A phenylalanine on a helix, with more hydrophobic side chains around it and acidic ones nearby, marks this site on an acyl carrier protein from Streptosporangiaceae. The binder was a nanobody, numbered here sequentially along its chain. All structures and changes in binding were computed, and none was checked by measurement.

Target: MAEARPTKEDIRREVLEYLAEFTRTPQVLDAPHDVLLSDCGLDSFATFEFVLGLEPRFGIVIDDKHFNARLLRSVDGVVEMVATVHGQAGSGPDRPEPRG

Starting nanobody: QVQLQESGGGLVQAGGSLRLSCAASGTIFSSIAMGWYRQAPGKQREWVAGISSGGLTIYADFVKGRFTISRDNAKNTVFLQMNSLKPEDTAVYYCNRATRRSLESDDPWGKGTQVTVSS

Backbone model:
């Protein structure tokens, strides 16, 4: 059976790889993780399309109870939002939310 | 097939407000991301706002802060609350799936609803 949730490090790796491919900009992998998505070349519609693509990639549904406009402005914010929807990973690699 | 009916447009003075509605049929509508688009005379149709099936919203930079998109999945309806309207917001407004492909493709479009903002 697959593990219940990826770690924050796993999430960050996948988000960065996806963002680099989405923007066709490998330099994204070297940017500070607090870099703004707009500074990576995403306009608002592209940002919406990018975020929608996270749902199938992580098997999640992002809704407004997890939404924070500040979180969706940067890579670290996106990683935190994904981690929250999958379950809280705030104590490092531990599984903070029981898988059931 | 999905049918799209936009309503709520009209003539309003600058600084005013309007609330647009988009009615659609079928459970597919409630399971997909929806968007509002607009087309001013002589211009290409452009995206205004999107809302995911889970309620996540994102707005075009030029309208963020003045407009609010929302959805009522039980009624298969998407709304656009438009406040602080400006003459440059004058356009026919359309709802559809929130995908850049809708701007480029054979997707069906409704008749839209005219919004006219006078100075």
């Amino acid at each position: 059976m697959a593990e219940a949730r990826p770690t924050k490090e796993d999430i960050r790796r996948e988000v960065l790889e996806y963002l680099a491919e989405f923007t066709r900009t490998p330099q994204v992998l070297d940017a500070p993780h607090d870099v703004l998505l707009s500074d990576c070349g995403l306009d608002s519609f592209a940002t919406f399309e990018f975020v929608l693509g996270l749902e199938p990639r992580f098997g999640i549904v992002i809704d407004d109870k997890h939404f924070n406009a500040r979180l969706l402005r940067s890579v670290d914010g996106v990683v935190e939002m994904v981690a929250t929807v999958h379950g809280q990973a705030g104590s490092g690699p531990d599984r903070p939310e029981p898988r059931g | 097939q999905v049918q799209l009916q936009e309503s709520g447009g009209g003539l309003v003075q600058a600084g005013g407000s309007l609330r647009l509605s988009c009615a659609a049929s079928g459970t597919i509508f409630s399971s997909i991301a929806m968007g509002w688009y607009r087309q001013a005379p002589g211009k290409q149709r452009e995206w205004v706002a999107g809302i995911s099936s889970g309620g996540l919203t994102i707005y075009a930079d030029f309208v963020k802060g003045r407009f609010t998109i929302s959805r009522d999945n039980a009624k298969n309806t998407v709304f656009l609350q438009m406040n602080s309207l400006k003459p440059e917001d004058t356009a026919v407004y359309y709802c559809n799936r929130a995908t850049r492909r809708s701007l480029e493709s054979d997707d069906p479009w409704g008749k839209g609803t005219q919004v006219t903002v006078s100075s």

In the starting model, that phenylalanine, target Phe48, lay against binder Ala33 (CDR1), Trp47 (framework), Ile58 (CDR2) and Ala98 (CDR3). Binder Leu56 met target Ile62, Phe67 and Leu72, while binder Arg100 formed salt bridges with target Asp43 and Glu49.

The first mutant, Ser52 to Pro with Thr57 to Gly in CDR2, was predicted to engage the target far less strongly than the starting design. Ser52 had hydrogen-bonded to the backbone of target Ile62, while Thr57 had no steady contact. No reliable pose emerged. Proline cannot donate that bond and glycine loosens a loop, so either could have been responsible.

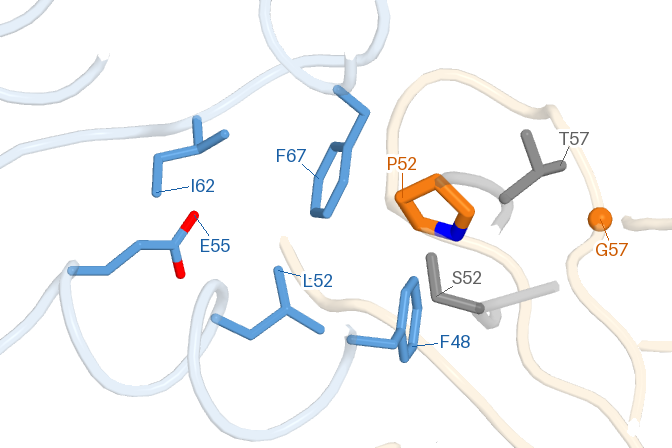
Ser52 to Pro and Thr57 to Gly near target Phe48 and Ile62, with old side chains gray, new ones orange and target residues blue. Throughout, dashed lines are the polar contacts of just the one model drawn; the description keeps to bonds found in a majority of the models.

Carrying Ala33 to Lys, Ile58 to Val and Leu103 to Arg (CDR3), the binder was expected to attach much less firmly, and the model could not place it with confidence. Ala33 had touched target Phe48 and Leu52, Ile58 had covered Ser44, Thr47 and Phe48, and Leu103 had rested on Phe45. Two new charges and a shorter side chain probably suited this greasy surface poorly.

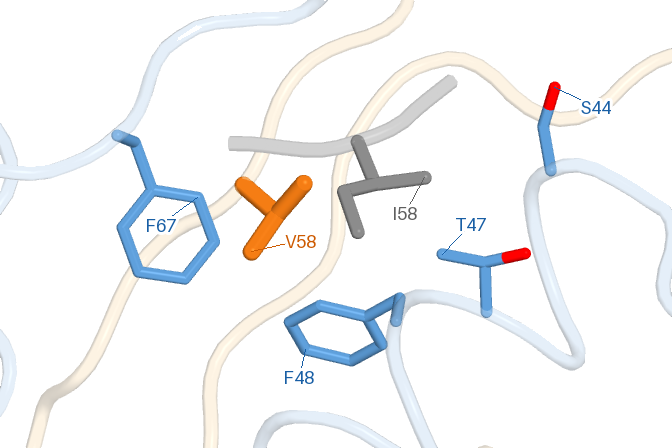
Ile58 to Val beside target Ser44, Thr47 and Phe48.

Next to the running best, the mutant with Gly54 to Asp and Leu56 to Glu, both in CDR2, bound far worse in the prediction, with no dependable pose. Gly54 had skimmed target Ile62, Asp63 and Asp64. Acids here plausibly faced repulsion from those aspartates, and Glu56 also gave up leucine's hydrophobic contacts.

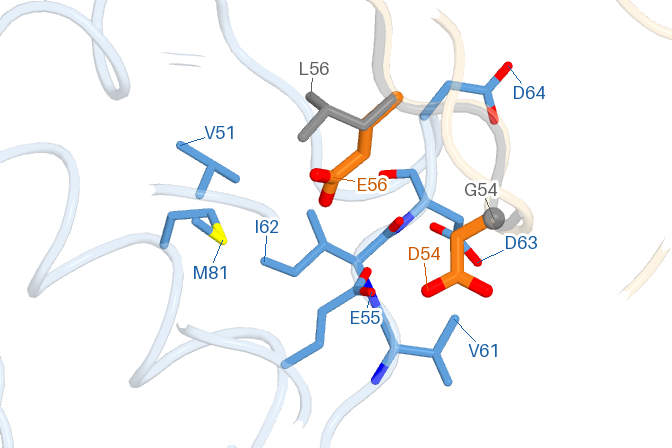
Gly54 to Asp and Leu56 to Glu, laid onto the earlier pose near target Ile62, Asp63 and Asp64.

Ser31 to Leu in CDR1, together with Ala98 to Val, gave weaker predicted engagement. Ser31 had made no lasting contact, and Ala98 had sat on target Phe48. With the new pose uncertain, the contacts could not explain the loss.

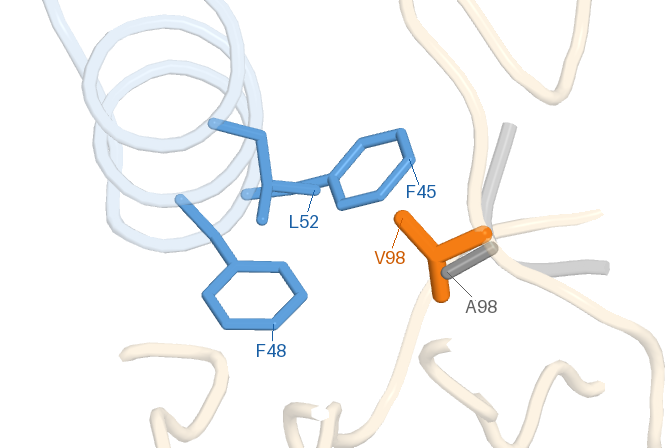
Ala98 to Val near target Phe45, Phe48 and Leu52.

With Leu56 to Asn alone, the binder was expected to hold less firmly. Again the pose was unresolved, but asparagine is close to leucine in size and much more polar, which suggested that the patch formed by target Ile62, Phe67 and Leu72 needed a hydrophobic partner.

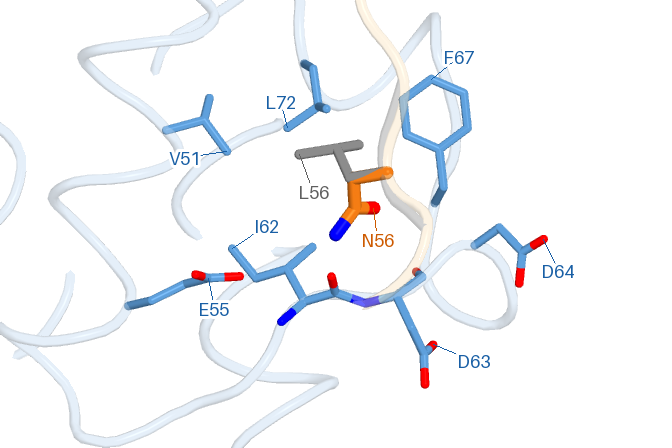
Leu56 to Asn, laid onto the earlier pose near target Ile62, Phe67 and Leu72.

Combining Ile58 to Met with Ala98 to Val improved predicted binding, and this mutant became the running best. Met58 kept target Thr47 and Phe48 but let go of Ser44, while Val98 reached Leu52 as well as Phe48. Binder Tyr59 lost its backbone hydrogen bond to target Ser44, and binder Arg100 lost its contacts with Asp43 and Phe45. Better hydrophobic fit may have outweighed those losses, though neither substitution could be credited alone. The earlier setback with Val98 evidently depended on its accompanying residues.

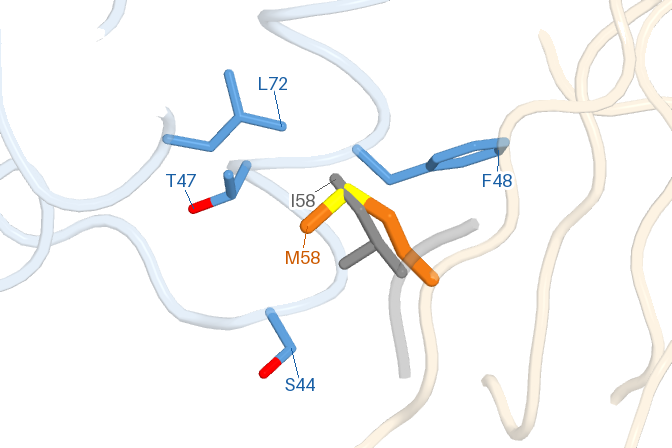
Ile58 to Met beside target Thr47 and Phe48.

The mutant with Gly50 to Ala (CDR2), Val98 to Ile and Arg100 to Val engaged the target less strongly in the model. Ala50 pressed on target Phe48, which glycine had only grazed, and Ile98 traded Leu52 for Phe45. Val100 met Leu52, where arginine had brushed Tyr18, Phe22 and Glu49. Binder Met58 gained target Ser44, but binder Trp47 came off Phe48, so the added bulk may have crowded that ring.

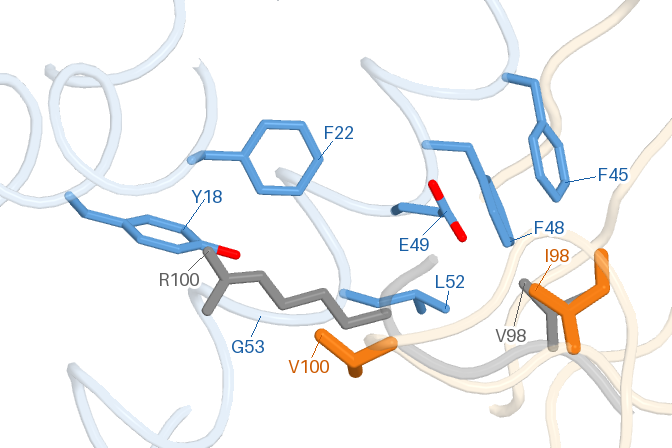
Arg100 to Val and Val98 to Ile around target Phe45, Phe48 and Leu52.

Carrying Met58 to Lys, the binder was predicted to attach far less firmly, and no trustworthy pose was found. Lysine is long and flexible like methionine, so the likely trouble was burying its charge against target Thr47 and Phe48.

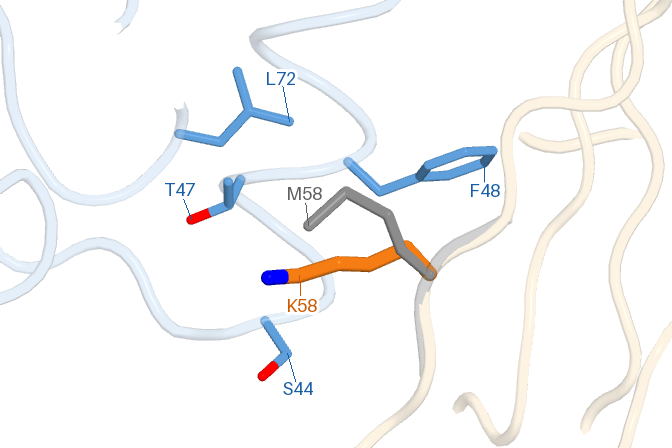
Met58 to Lys, laid onto the earlier pose beside target Thr47 and Phe48.

Compared with the running best, the Leu56 to Trp mutant bound better in the prediction and took its place. Leucine had been touching target Ile62 and Phe67. Tryptophan kept both, added Phe48, Val51 and Leu52, and hydrogen-bonded to Glu55 and the Ile62 backbone. Binder Gly54 also gained a backbone-to-backbone bond with target Asp64, and binder Met58 reached Phe67. The large ring seemed to fill a hollow that leucine had only partly occupied.

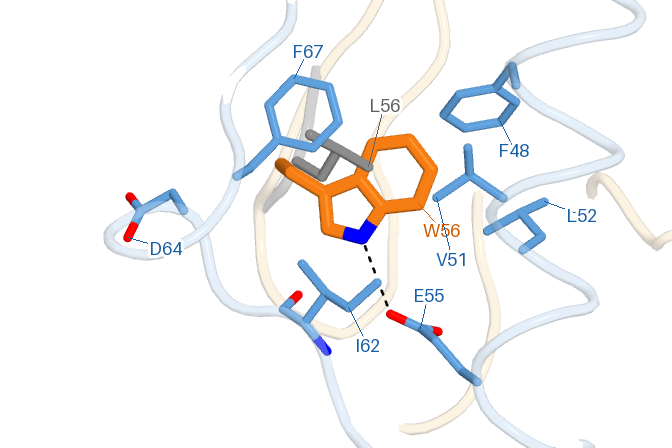
Leu56 to Trp among target Phe48, Val51, Leu52, Glu55, Ile62 and Phe67.

Tyr59 to His (CDR2) with Arg100 to Gly left computed engagement about the same, and the running best stayed. Histidine, like tyrosine, only grazed target Ser44. Arg100 had by now been lying against target Tyr18, Phe22 and Gly53, whereas glycine merely skimmed Glu49 and Leu52, so those arginine contacts were apparently dispensable.

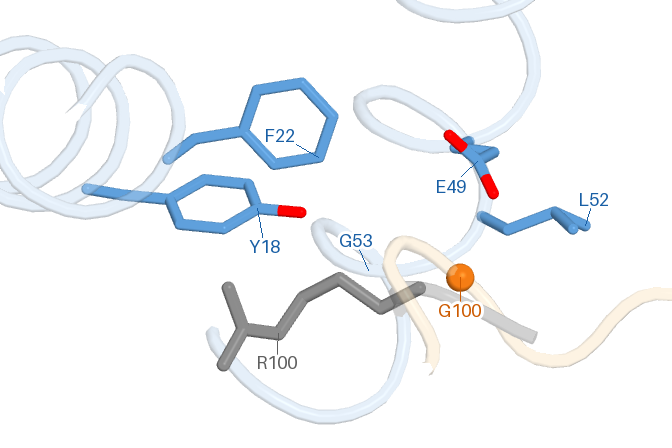
Arg100 to Gly near target Tyr18, Phe22 and Gly53.

With Ile51 to Thr and Ser53 to Asn in CDR2, the binder was expected to attach about as firmly, and neither substitution was kept. Before and after, these positions made only glancing contact with target Phe48 and Glu55, respectively. Binder Trp56 lost its hydrogen bond to Glu55, which hinted that this bond mattered little.

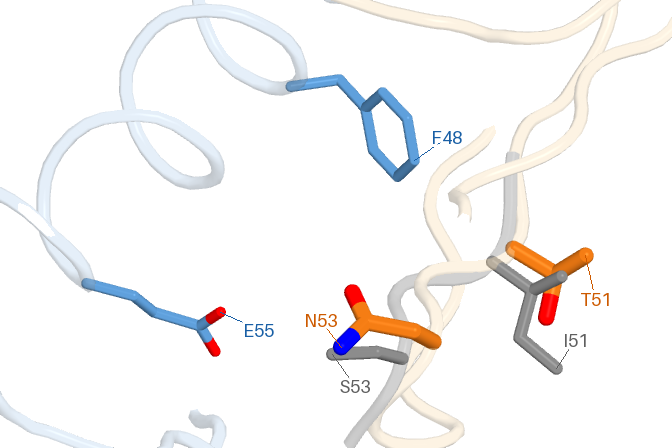
Ile51 to Thr and Ser53 to Asn near target Phe48 and Glu55.

The mutant pairing Trp56 to Met with Leu103 to Arg bound worse in the model. Methionine retained target Phe48, Val51 and Phe67 but lost Leu52, Ile62 and the hydrogen bonds. Binder Gly54 lost its bond to target Asp64, although binder Arg101 picked up Phe22. Leu103 had only brushed Glu49 and Arg103 found no steady partner, so the missing ring was the likelier cause.

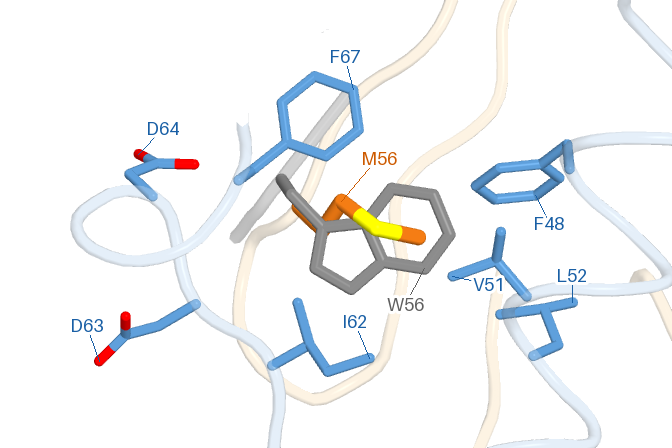
Trp56 to Met among target Phe48, Val51, Leu52, Ile62 and Phe67.

The Gly54 to Arg mutant was predicted to engage about as strongly as the running best, which remained in place. Arginine lay against target Val61 and Asp63 and formed a salt bridge with the latter, but glycine's backbone bond to Asp64 went, as did the bond from binder Trp56 to Glu55. Gains and losses may have cancelled.

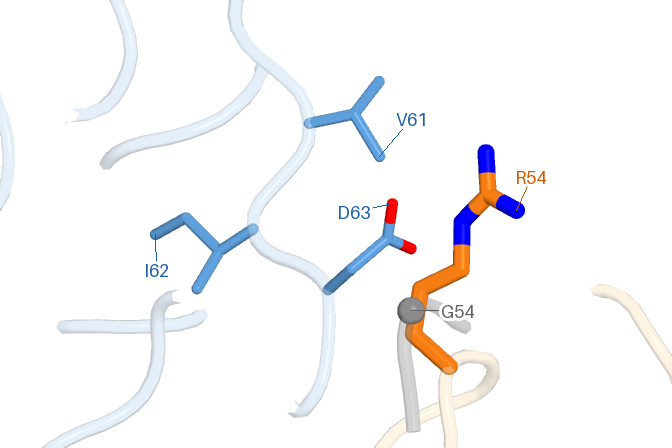
Gly54 to Arg beside target Val61 and Asp63.

Carrying Ile32 to Asn (CDR1), Gly54 to Arg and Ser102 to Gly (CDR3), the binder was expected to hold more firmly, and all three went into the running best. Arg54 again met target Val61 and Asp63 at the cost of the same two bonds. Position 32 had no steady contact either way, and Gly102 gave up serine's hydrogen bond to target Glu49. Meanwhile binder Val98 gained target Phe45, and binder Arg101 gained Phe22. Since Arg54 alone had made little difference, CDR3 may have settled better, but the contacts did not establish the cause.

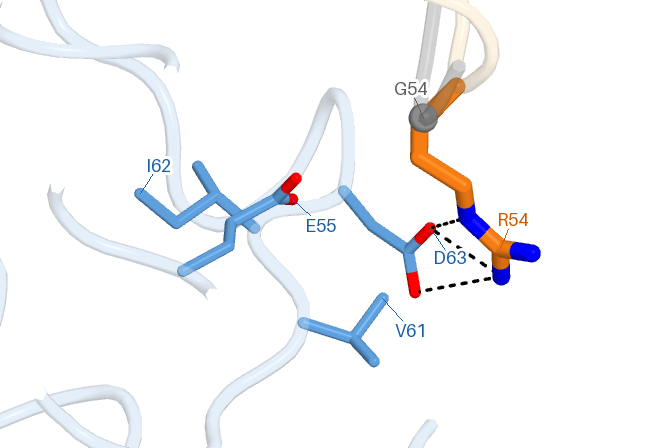
Gly54 to Arg near target Glu55, Val61 and Asp63.

Against this running best, Ile51 to Tyr made predicted binding far worse. The pose shifted, leaving tyrosine skimming target Phe45 where isoleucine had skimmed Phe48. Binder Ala33 slid from target Phe48 and Leu52 to Phe45 and Glu49, and binder Trp47 lost Phe48 and gained Asp43. Position 51 usually points into a nanobody's core, so the ring may have distorted the binding face.

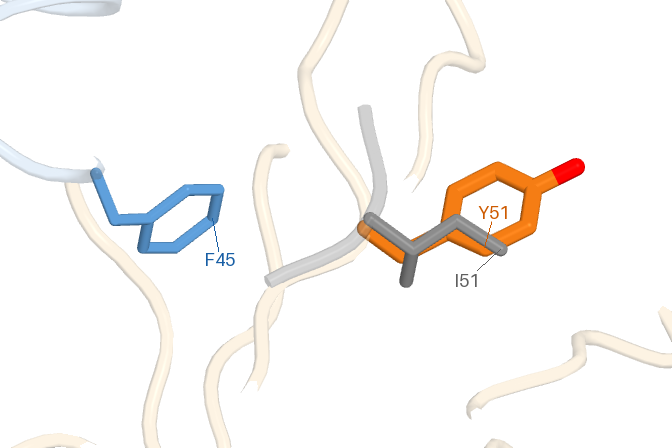
Ile51 to Tyr near target Phe45, with the old binder laid onto the new pose.

The mutant with Ile51 to Met and Arg54 to Glu engaged about equally in the model and was not kept. Met51 grazed target Phe48 as before. Glu54 lost the Asp63 salt bridge but touched Val61 and Ile62. Tolerance of the reversed charge suggested that the bridge was worth little, and that Glu56 had been the bigger problem in the earlier acidic pair.

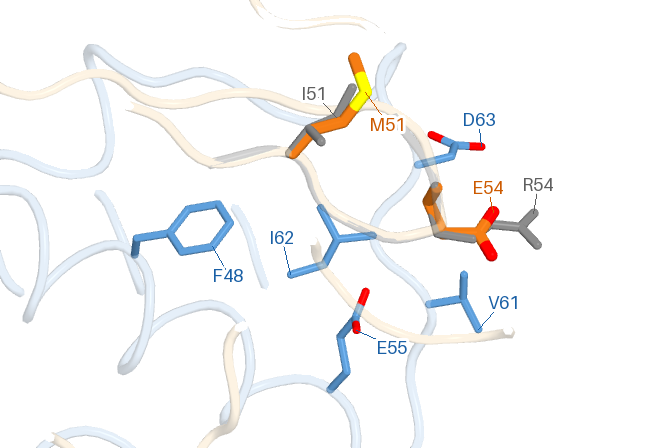
Arg54 to Glu and Ile51 to Met near target Phe48, Val61, Ile62 and Asp63.

With Trp56 to Leu, plus Arg101 to Glu and Asp107 to Val in CDR3, the binder was expected to attach far less firmly. Leucine kept only target Phe48 and Phe67, losing Val51, Leu52, Ile62 and the hydrogen bonds to Ile62 and Asp64. Arg101 had lain against target Phe22 and Glu49, whereas Glu101 barely reached Glu49 and matched its charge. Position 107 had no steady contact in either form. The smaller residue at 56 and the charge reversal may both have hurt.

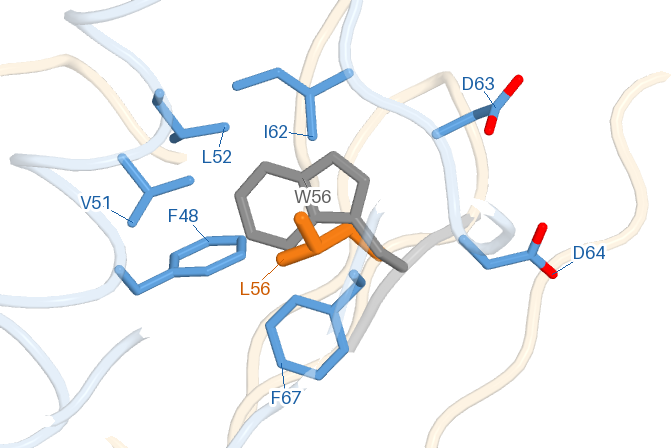
Trp56 to Leu among target Phe48, Val51, Leu52, Ile62 and Phe67.

The best design overall carried Ile32 to Asn, Gly54 to Arg, Leu56 to Trp, Ile58 to Met, Ala98 to Val and Ser102 to Gly. It had a confidently modelled interface and was predicted to bind far better than the starting nanobody.

Final nanobody: QVQLQESGGGLVQAGGSLRLSCAASGTIFSSNAMGWYRQAPGKQREWVAGISSRGWTMYADFVKGRFTISRDNAKNTVFLQMNSLKPEDTAVYYCNRVTRRGLESDDPWGKGTQVTVSS

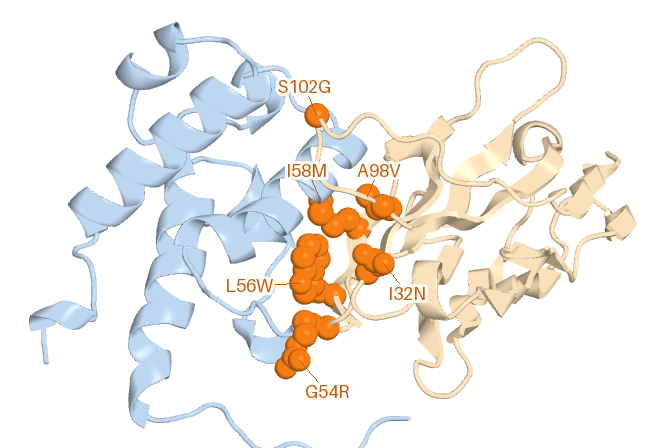
The final complex, with the target pale blue, the binder pale orange and side chains that differ from the start as orange spheres.

For this target, the predictions favored a close hydrophobic fit around its Phe48. The clearest preference was at binder position 56, for a tryptophan spanning target Phe48, Val51, Leu52, Ile62 and Phe67. Around it, the favored design had an uncharged, hydrophobic Met58, a small Ala33, a compact Val98 and the framework's Trp47, with binder Asp61 hydrogen-bonding to target Ser44. At the rim, binder Arg101 sat by target Phe22 and Glu49, though it was never tested alone, while positions 54 and 100 were forgiving. The predictions argued against smaller or polar residues at 56, lysine at 58 and tyrosine at 51, and less directly against proline at 52, a charge at 33 or extra bulk at 50 and 98.